# Minibinder design against a DUF2007 domain-containing protein

The target is a DUF2007 domain-containing protein from a Nitrospinota bacterium.

Target sequence: METGILYEQALETLAKCGIEVELRDLADDDITIKSGLCEIGGRKTLIIDERLDTRARLAVAAEALRTVDLEGVYVPPAVREFLGLNE

Starting binder: GSNFFYMKIEPLPNGNAHIFYEDEDHILEIELSKEEMEEFVKEAEEEYGGIESDDPDVQFKLAMAFILKLYLKELEEENQ

Co-folded model of the target and the binder:
Amino acid sequence: METGILYEQALETLAKCGIEVELRDLADDDITIKSGLCEIGGRKTLIIDERLDTRARLAVAAEALRTVDLEGVYVPPAVREFLGLNE
Amino acid sequence: GSNFFYMKIEPLPNGNAHIFYEDEDHILEIELSKEEMEEFVKEAEEEYGGIESDDPDVQFKLAMAFILKLYLKELEEENQ
């Protein structure tokens, strides 16, 4: 499966988990950070550095999916395999 | 290697926030007042503002400061 398609499936899975994705231009901020997942009062946002290429963005999305509870969430087979969620 | 952080801010009825932060090198759970959050952001910006660093301690402080700053801005908007 192409990395771009896998990335899109990962983003769809994140959306099913209630996670909003925000691409940020970190060059415009006084505070420079790497990618991460934040939750403020129950609202979950994945912050992705927009300088990353698709493969690196996929890795960030995968880390977010490994951090959250996926119980009751459909995870496409290709995404499950990429995450290492074999049962 | 890459460093991915998770941070959770739970507002409390007393105006403080319960904060959980985790990355590869750090785990922190703490309650901060609004004033303590403002001081953390100010100190991080003064010490590390505009700096890109691979030092895990600097990354931890900048990640926390970034998310706290977003939260503090939301609080200001609610009070308008």

All structures and binding changes here are computed predictions, not measurements.

## 1. F5Y/K8Y/I9T

The prediction is that F5Y/K8Y/I9T greatly weakens binding. All three mutations lie in the binder's first strand, which pairs with a target strand. Both tyrosines keep the old contacts, but polar T9 loses packing against target I40 and a backbone hydrogen bond to target G41. The pairing may be fraying at that end.

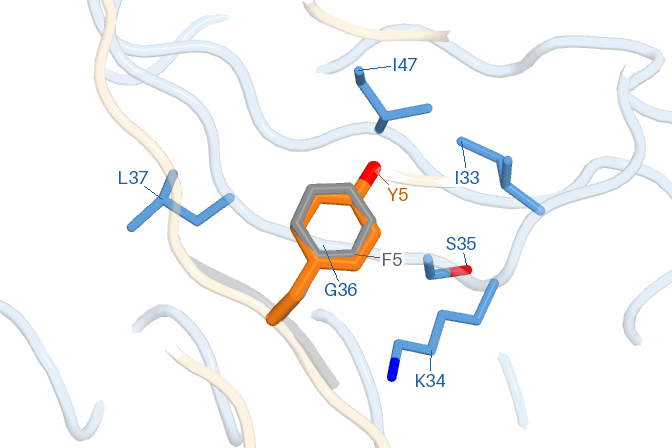
F5Y beside target I33 through L37, with the old side chain gray, the new one orange and target residues blue. Only one of the repeated predictions is pictured each time, with dashes for its possible hydrogen bonds; a bond that most other predictions lack is treated as absent in the text.

## 2. G50A/E52R

The modelled grip of G50A/E52R is about that of the parent sequence. These loop mutations give up a backbone hydrogen bond to target D30, packing on target T32 and a salt bridge to target R51. Those contacts may be dispensable, or offset by a new salt bridge from binder D23 to target K34. The parent sequence stays.

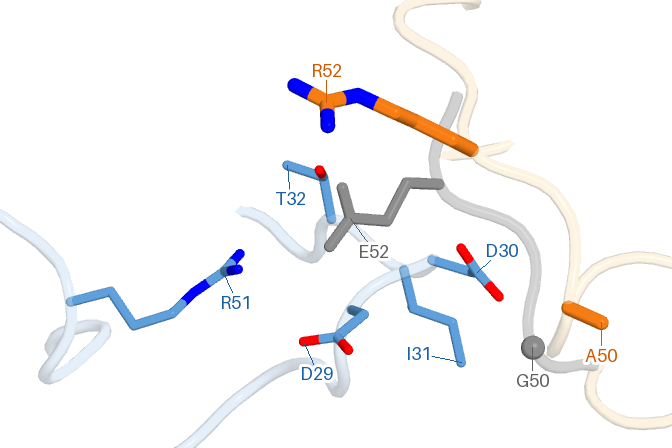
G50A and E52R near target D30, T32 and R51.

## 3. N3W/F4Y/F66M

With N3W/F4Y/F66M in place, the binder is predicted to bind less well. F4, just before the strand, nestles among target G36, L37, L46, V60, E63 and A64, whereas Y4 rests only on target S35. The largely nonpolar pocket may not accept a hydroxyl. W3 also lets go of target K34, and M66 in the second helix loses target R24 and I31.

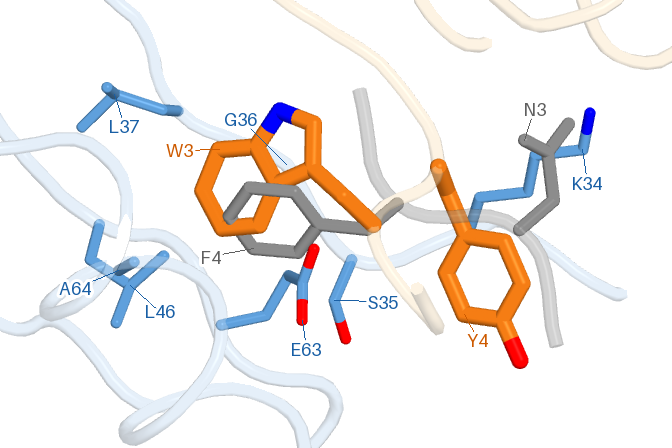
N3W and F4Y near target K34, S35, L46 and A64.

## 4. F4Q/Q59R/A65G

Per the model, F4Q/Q59R/A65G lowers affinity. Q4 hydrogen-bonds to the backbone of target V60 but keeps only V60 and E63 of the ring's packing partners. In the second helix, R59 puts a positive charge beside target K34, and G65 may make the helix less stable. Any of these could contribute.

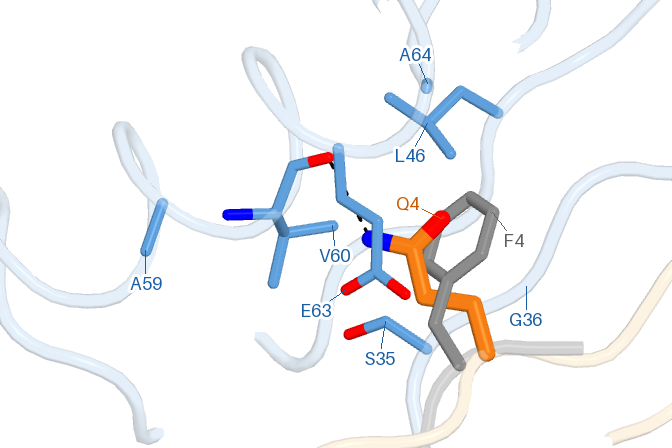
F4Q near target L46, V60, E63 and A64.

## 5. G49S/A65G/I67L

G49S/A65G/I67L is expected to weaken binding. In the second helix, L67 keeps target C38 but loses I40. Loop residue 49 and helix residue 65 lose only glancing contacts, with target D30 and I31 respectively. Removing a loop glycine while adding a helical one may strain the binder's fold.

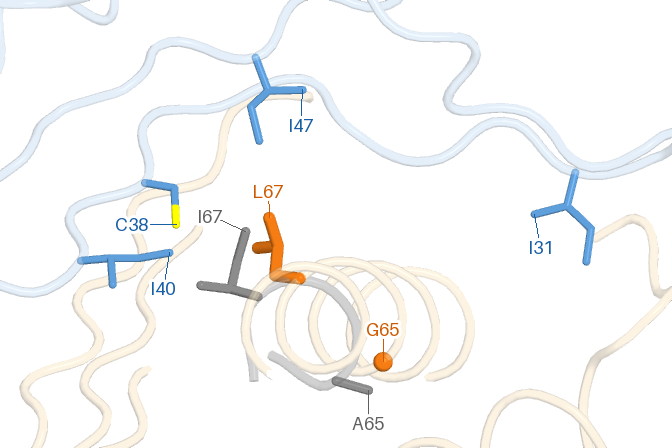
A65G and I67L near target I31, C38 and I40.

## 6. I9V/E45I/L62S

The predicted grip of I9V/E45I/L62S tightens. V9 stops packing on target I40 but keeps both backbone hydrogen bonds, to target E39 and G41. I45, in the first helix, replaces a negative charge near target D30 with packing on D30 and I31. In the second helix, S62 only brushes target I31 through I33, where leucine pressed on I31. Less repulsion or less crowding could explain the gain. This becomes the parent sequence.

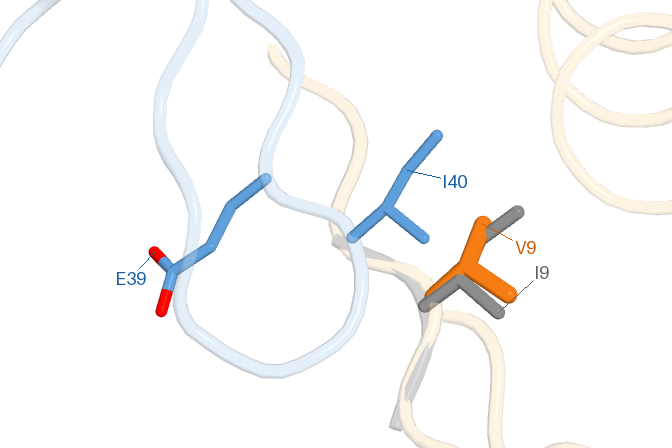
I9V beside target E39 and I40.

## 7. S62K/F66M

Carrying S62K/F66M, the binder is modelled as binding less well. K62 lays a long, charged side chain against hydrophobic target I31 and I33, which may be unfavorable. M66 keeps target I33 and trades D29 for I47, while binder Y6 slips off target T67.

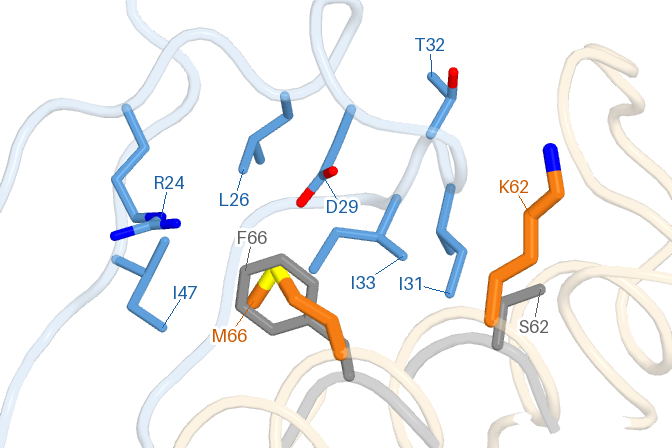
S62K and F66M near target D29, I31, I33 and I47.

## 8. G50K/F66W/Y71M

By the model's estimate, G50K/F66W/Y71M sharply lowers affinity. K50 loses glycine's backbone hydrogen bond to target D30, while M71 keeps tyrosine's contact with target I40. W66 spreads onto target R24, I31 and I47 and hydrogen-bonds to D29. The interface gains contacts, so they do not explain the drop, though the larger residues may introduce strain.

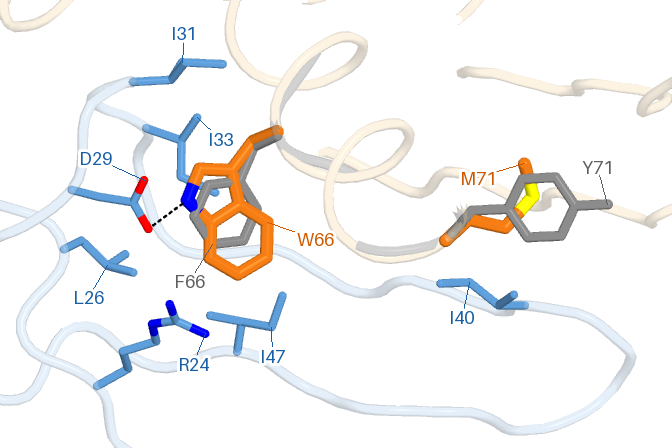
F66W and Y71M near target R24, D29, I33 and I40.

## 9. I51V/S62N/F66Y

The forecast for I51V/S62N/F66Y is roughly unchanged binding. Loop residue 51 still just grazes target T32. Small, polar N62 packs on target I31 and hydrogen-bonds to the T32 backbone, and Y66 adds target L26, I31 and I47. The extra contacts bring no evident benefit, and the parent sequence stays.

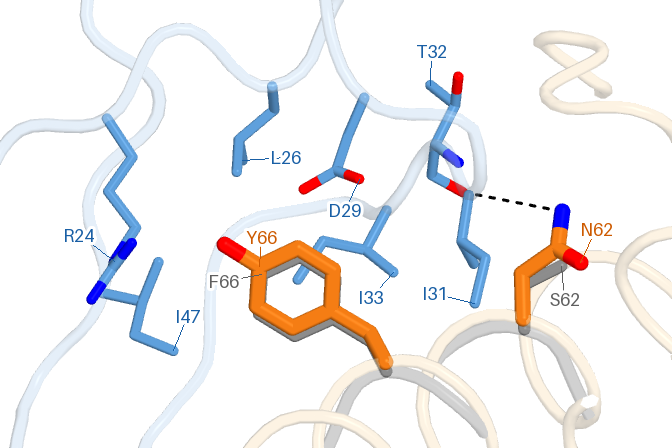
S62N and F66Y near target L26, I31, T32 and I47.

## 10. V9I/I45E

The computed grip of V9I/I45E neither tightens nor loosens appreciably. I9 regains packing on target I40, and E45 returns a negative charge to the vicinity of target D30. This variant differs from the starting binder only by L62S, which suggests that the serine supplies most of the gain in variant 6. The parent sequence keeps V9 and I45.

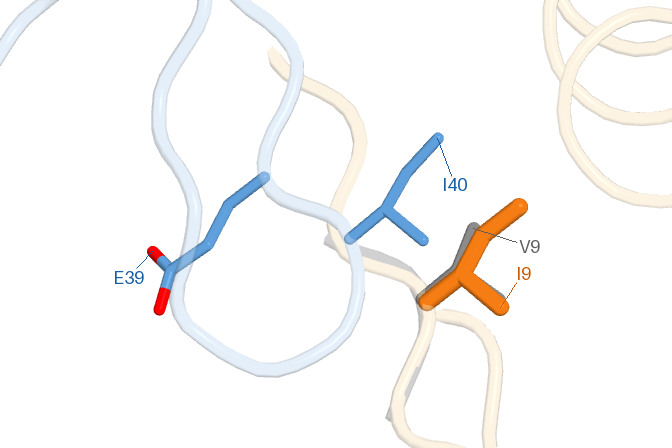
V9I beside target E39 and I40.

## 11. F5W/L70M

With F5W/L70M in place, the binder is predicted to bind better. W5 keeps phenylalanine's contacts, extends its packing to target L37 and C38, and adds hydrogen bonds to the backbone of target K34 and S35. An indole suits this stretch because it offers both a broad face and a hydrogen-bond donor. M70, in the second helix, touches the target only lightly, as leucine did, and binder K69 gains a salt bridge to target D29. W5 is the likelier contributor, but both mutations enter the parent sequence.

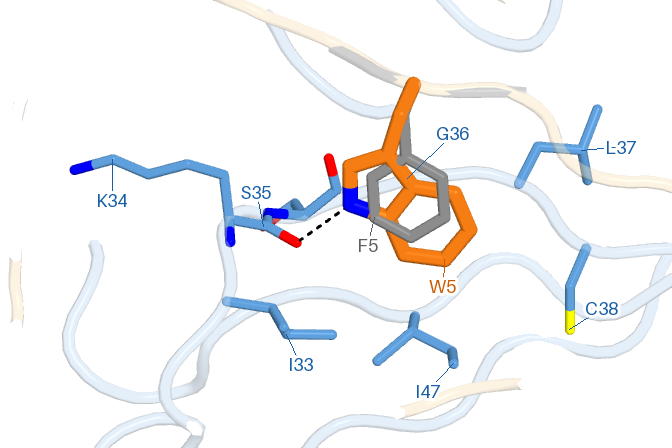
F5W beside target I33 through C38.

## 12. N3G/S53T/I67V

According to the model, N3G/S53T/I67V boosts affinity. Loop residues 3 and 53 still only skim target K34. V67 keeps target C38 and gives up I40, which binder M70 now covers, while binder Y6 regains target T67. L67 also loses I40 in variant 5, so that contact alone does not seem decisive. The source of the gain is unclear, and all three mutations join the parent sequence.

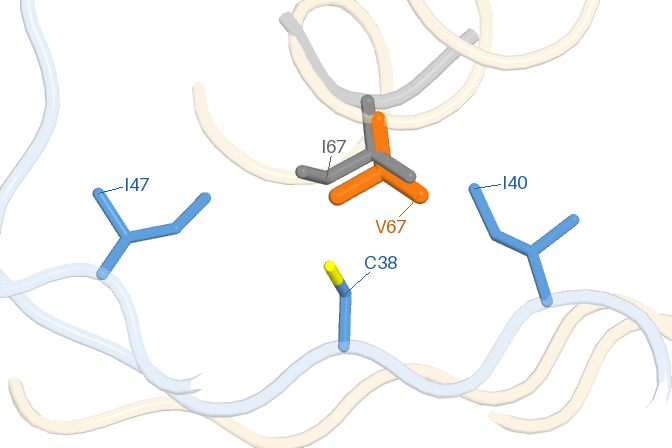
I67V near target C38, I40 and I47.

## 13. V9P/E52K/S62I

V9P/E52K/S62I is predicted to weaken binding greatly. Proline has no backbone NH, and P9 loses the hydrogen bonds to target E39 and G41, probably unzipping the end of the strand pair. K52 forfeits the salt bridge to target R51, and I62 restores bulk against target I31 and I33. Salt bridges from binder D54 and K69 to target K34 and D30, respectively, also disappear.

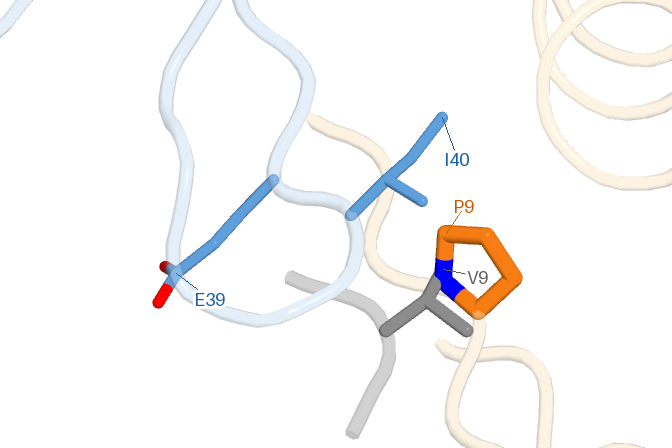
V9P beside target E39 and I40.

## 14. M7L/V9I

The modelled grip of M7L/V9I stays about the same. L7 keeps the backbone hydrogen bonds to target L37 and E39, and I9 keeps those to target E39 and G41. Similar hydrophobic side chains appear interchangeable here while the strands remain paired. The parent sequence is retained.

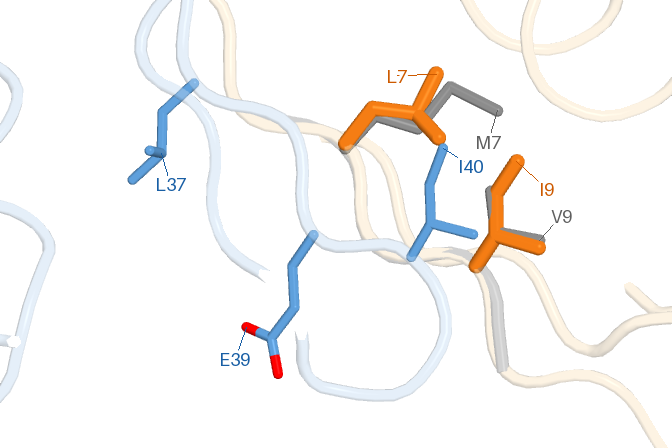
M7L and V9I beside target L37, E39 and I40.

## 15. G3S/A63L

Given G3S/A63L, the binder is expected to bind far less well. S3, like glycine, hardly meets the target. L63, in the second helix, packs on target I33, which alanine only grazed. Meanwhile binder W5 loses target I33 and K34, and binder F4 loses target V60. The leucine may be crowding the aromatic anchors out of position.

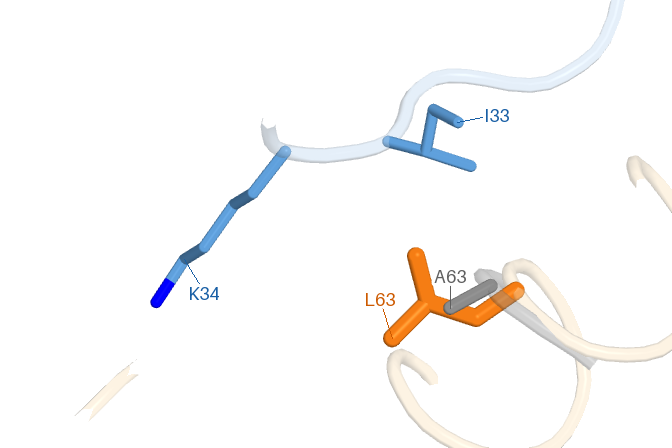
A63L near target I33 and K34.

## 16. G1M/W5F

In the model, G1M/W5F lowers affinity. At the N-terminus, M1 exchanges a backbone hydrogen bond to target E63 for packing on target A59, V60 and E63. F5 stays paired with the target strand but loses packing on K34, L37 and C38, along with the hydrogen bond to K34. This fits a preference for tryptophan, although G1M may share the cost.

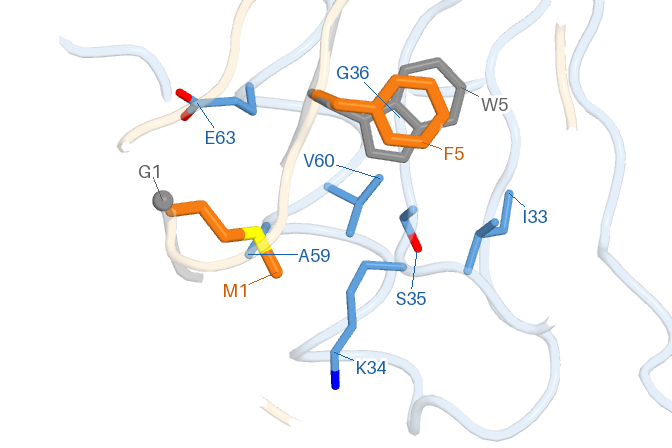
G1M and W5F near target I33, K34, V60 and E63.

## 17. F4L/E74D

The expectation is that F4L/E74D weakens binding. L4 keeps target E63 and A64 and picks up S35, but no longer reaches G36, L46 or V60. In the second helix, the shorter D74 loses the salt bridge to target R43. Both mutations preserve the general chemistry, suggesting that shape and reach matter too.

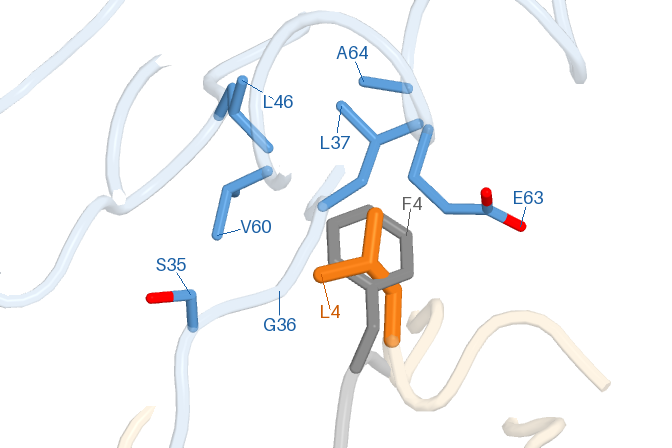
F4L near target S35, L46, V60 and A64.

## 18. G3N/W5F/S62L

The predicted grip of G3N/W5F/S62L loosens greatly. All three mutations restore starting residues. N3 remains peripheral, F5 loses the hydrogen bonds to target K34 and S35 along with some packing, and L62 again presses on target I31. Binder D54 also loses its salt bridge to target K34. The result is consistent with W5 and S62 both being useful.

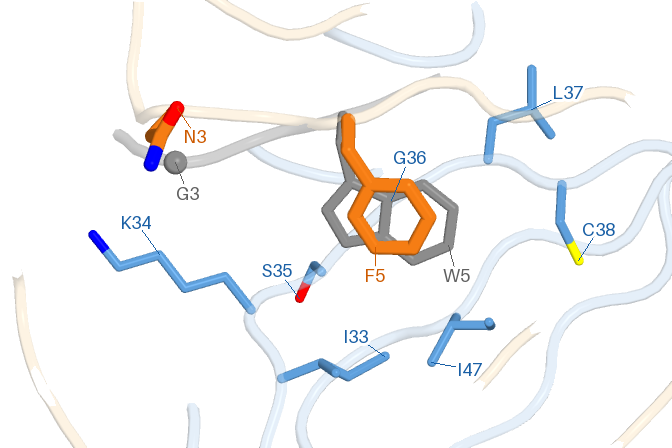
G3N and W5F beside target I33 through C38.

## 19. G1R/I45V/G49D

With G1R/I45V/G49D in place, the binder is computed to bind less well. R1 loses the hydrogen bond to target E63, while V45 still packs on target I31. D49 sets a carboxylate beside target D30, and binder K69 loses its salt bridge to target D29. Repulsion from this acidic loop is plausible, although E45 is tolerated near it in variant 10.

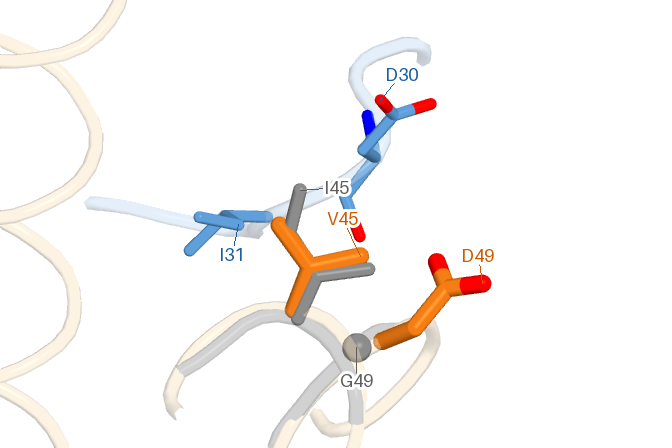
I45V and G49D near target D30 and I31.

## The best design and what the predictions favor

Variant 12 is the best design, with a confidently modelled interface and far stronger predicted binding than the starting binder. It carries N3G/F5W/I9V/E45I/S53T/L62S/I67V/L70M.

Final binder: GSGFWYMKVEPLPNGNAHIFYEDEDHILEIELSKEEMEEFVKEAIEEYGGIETDDPDVQFKSAMAFVLKMYLKELEEENQ

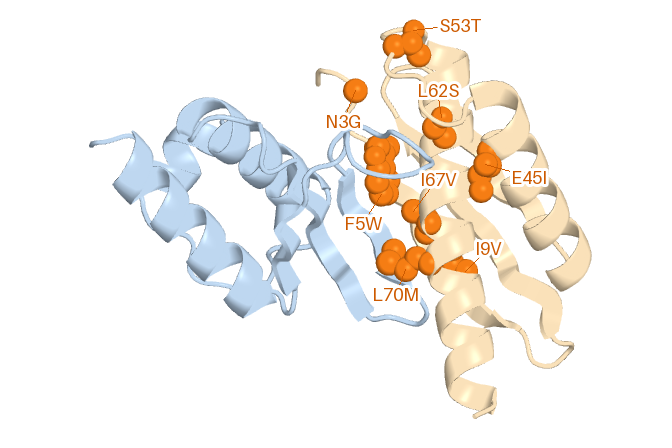
The final complex, with the target pale blue, the binder pale orange and side chains that differ from the start as orange spheres.

The predictions favor a binder strand whose residues 5, 7 and 9 pair through the backbone with target L37, E39 and G41. Methionine or leucine serves at 7, and valine or isoleucine at 9. Variants with threonine or proline at 9 lose part of the pairing and fare far worse.

Two aromatic residues anchor this strand. Binder F4 fills the pocket around target L46, V60 and A64, which tyrosine, glutamine and leucine all occupy less fully. Binder W5 covers target I33 through C38 and hydrogen-bonds to that backbone.

In the second helix, the predictions favor a small polar residue at 62, alanine at 63, and phenylalanine or tyrosine at 66 against target I33. Binder V67, M70 and Y71 cover target C38 and I40. At the edges, binder D54, K69 and E74 complement target K34, D29/D30 and R43, respectively.

Most mutations are tested in groups, so the cautions are inferences. The predictions argue against interrupting the strand pairing, replacing F4 or W5, adding bulk at binder 62 or 63, and introducing like charges at binder 49 or 59, beside target D30 and K34.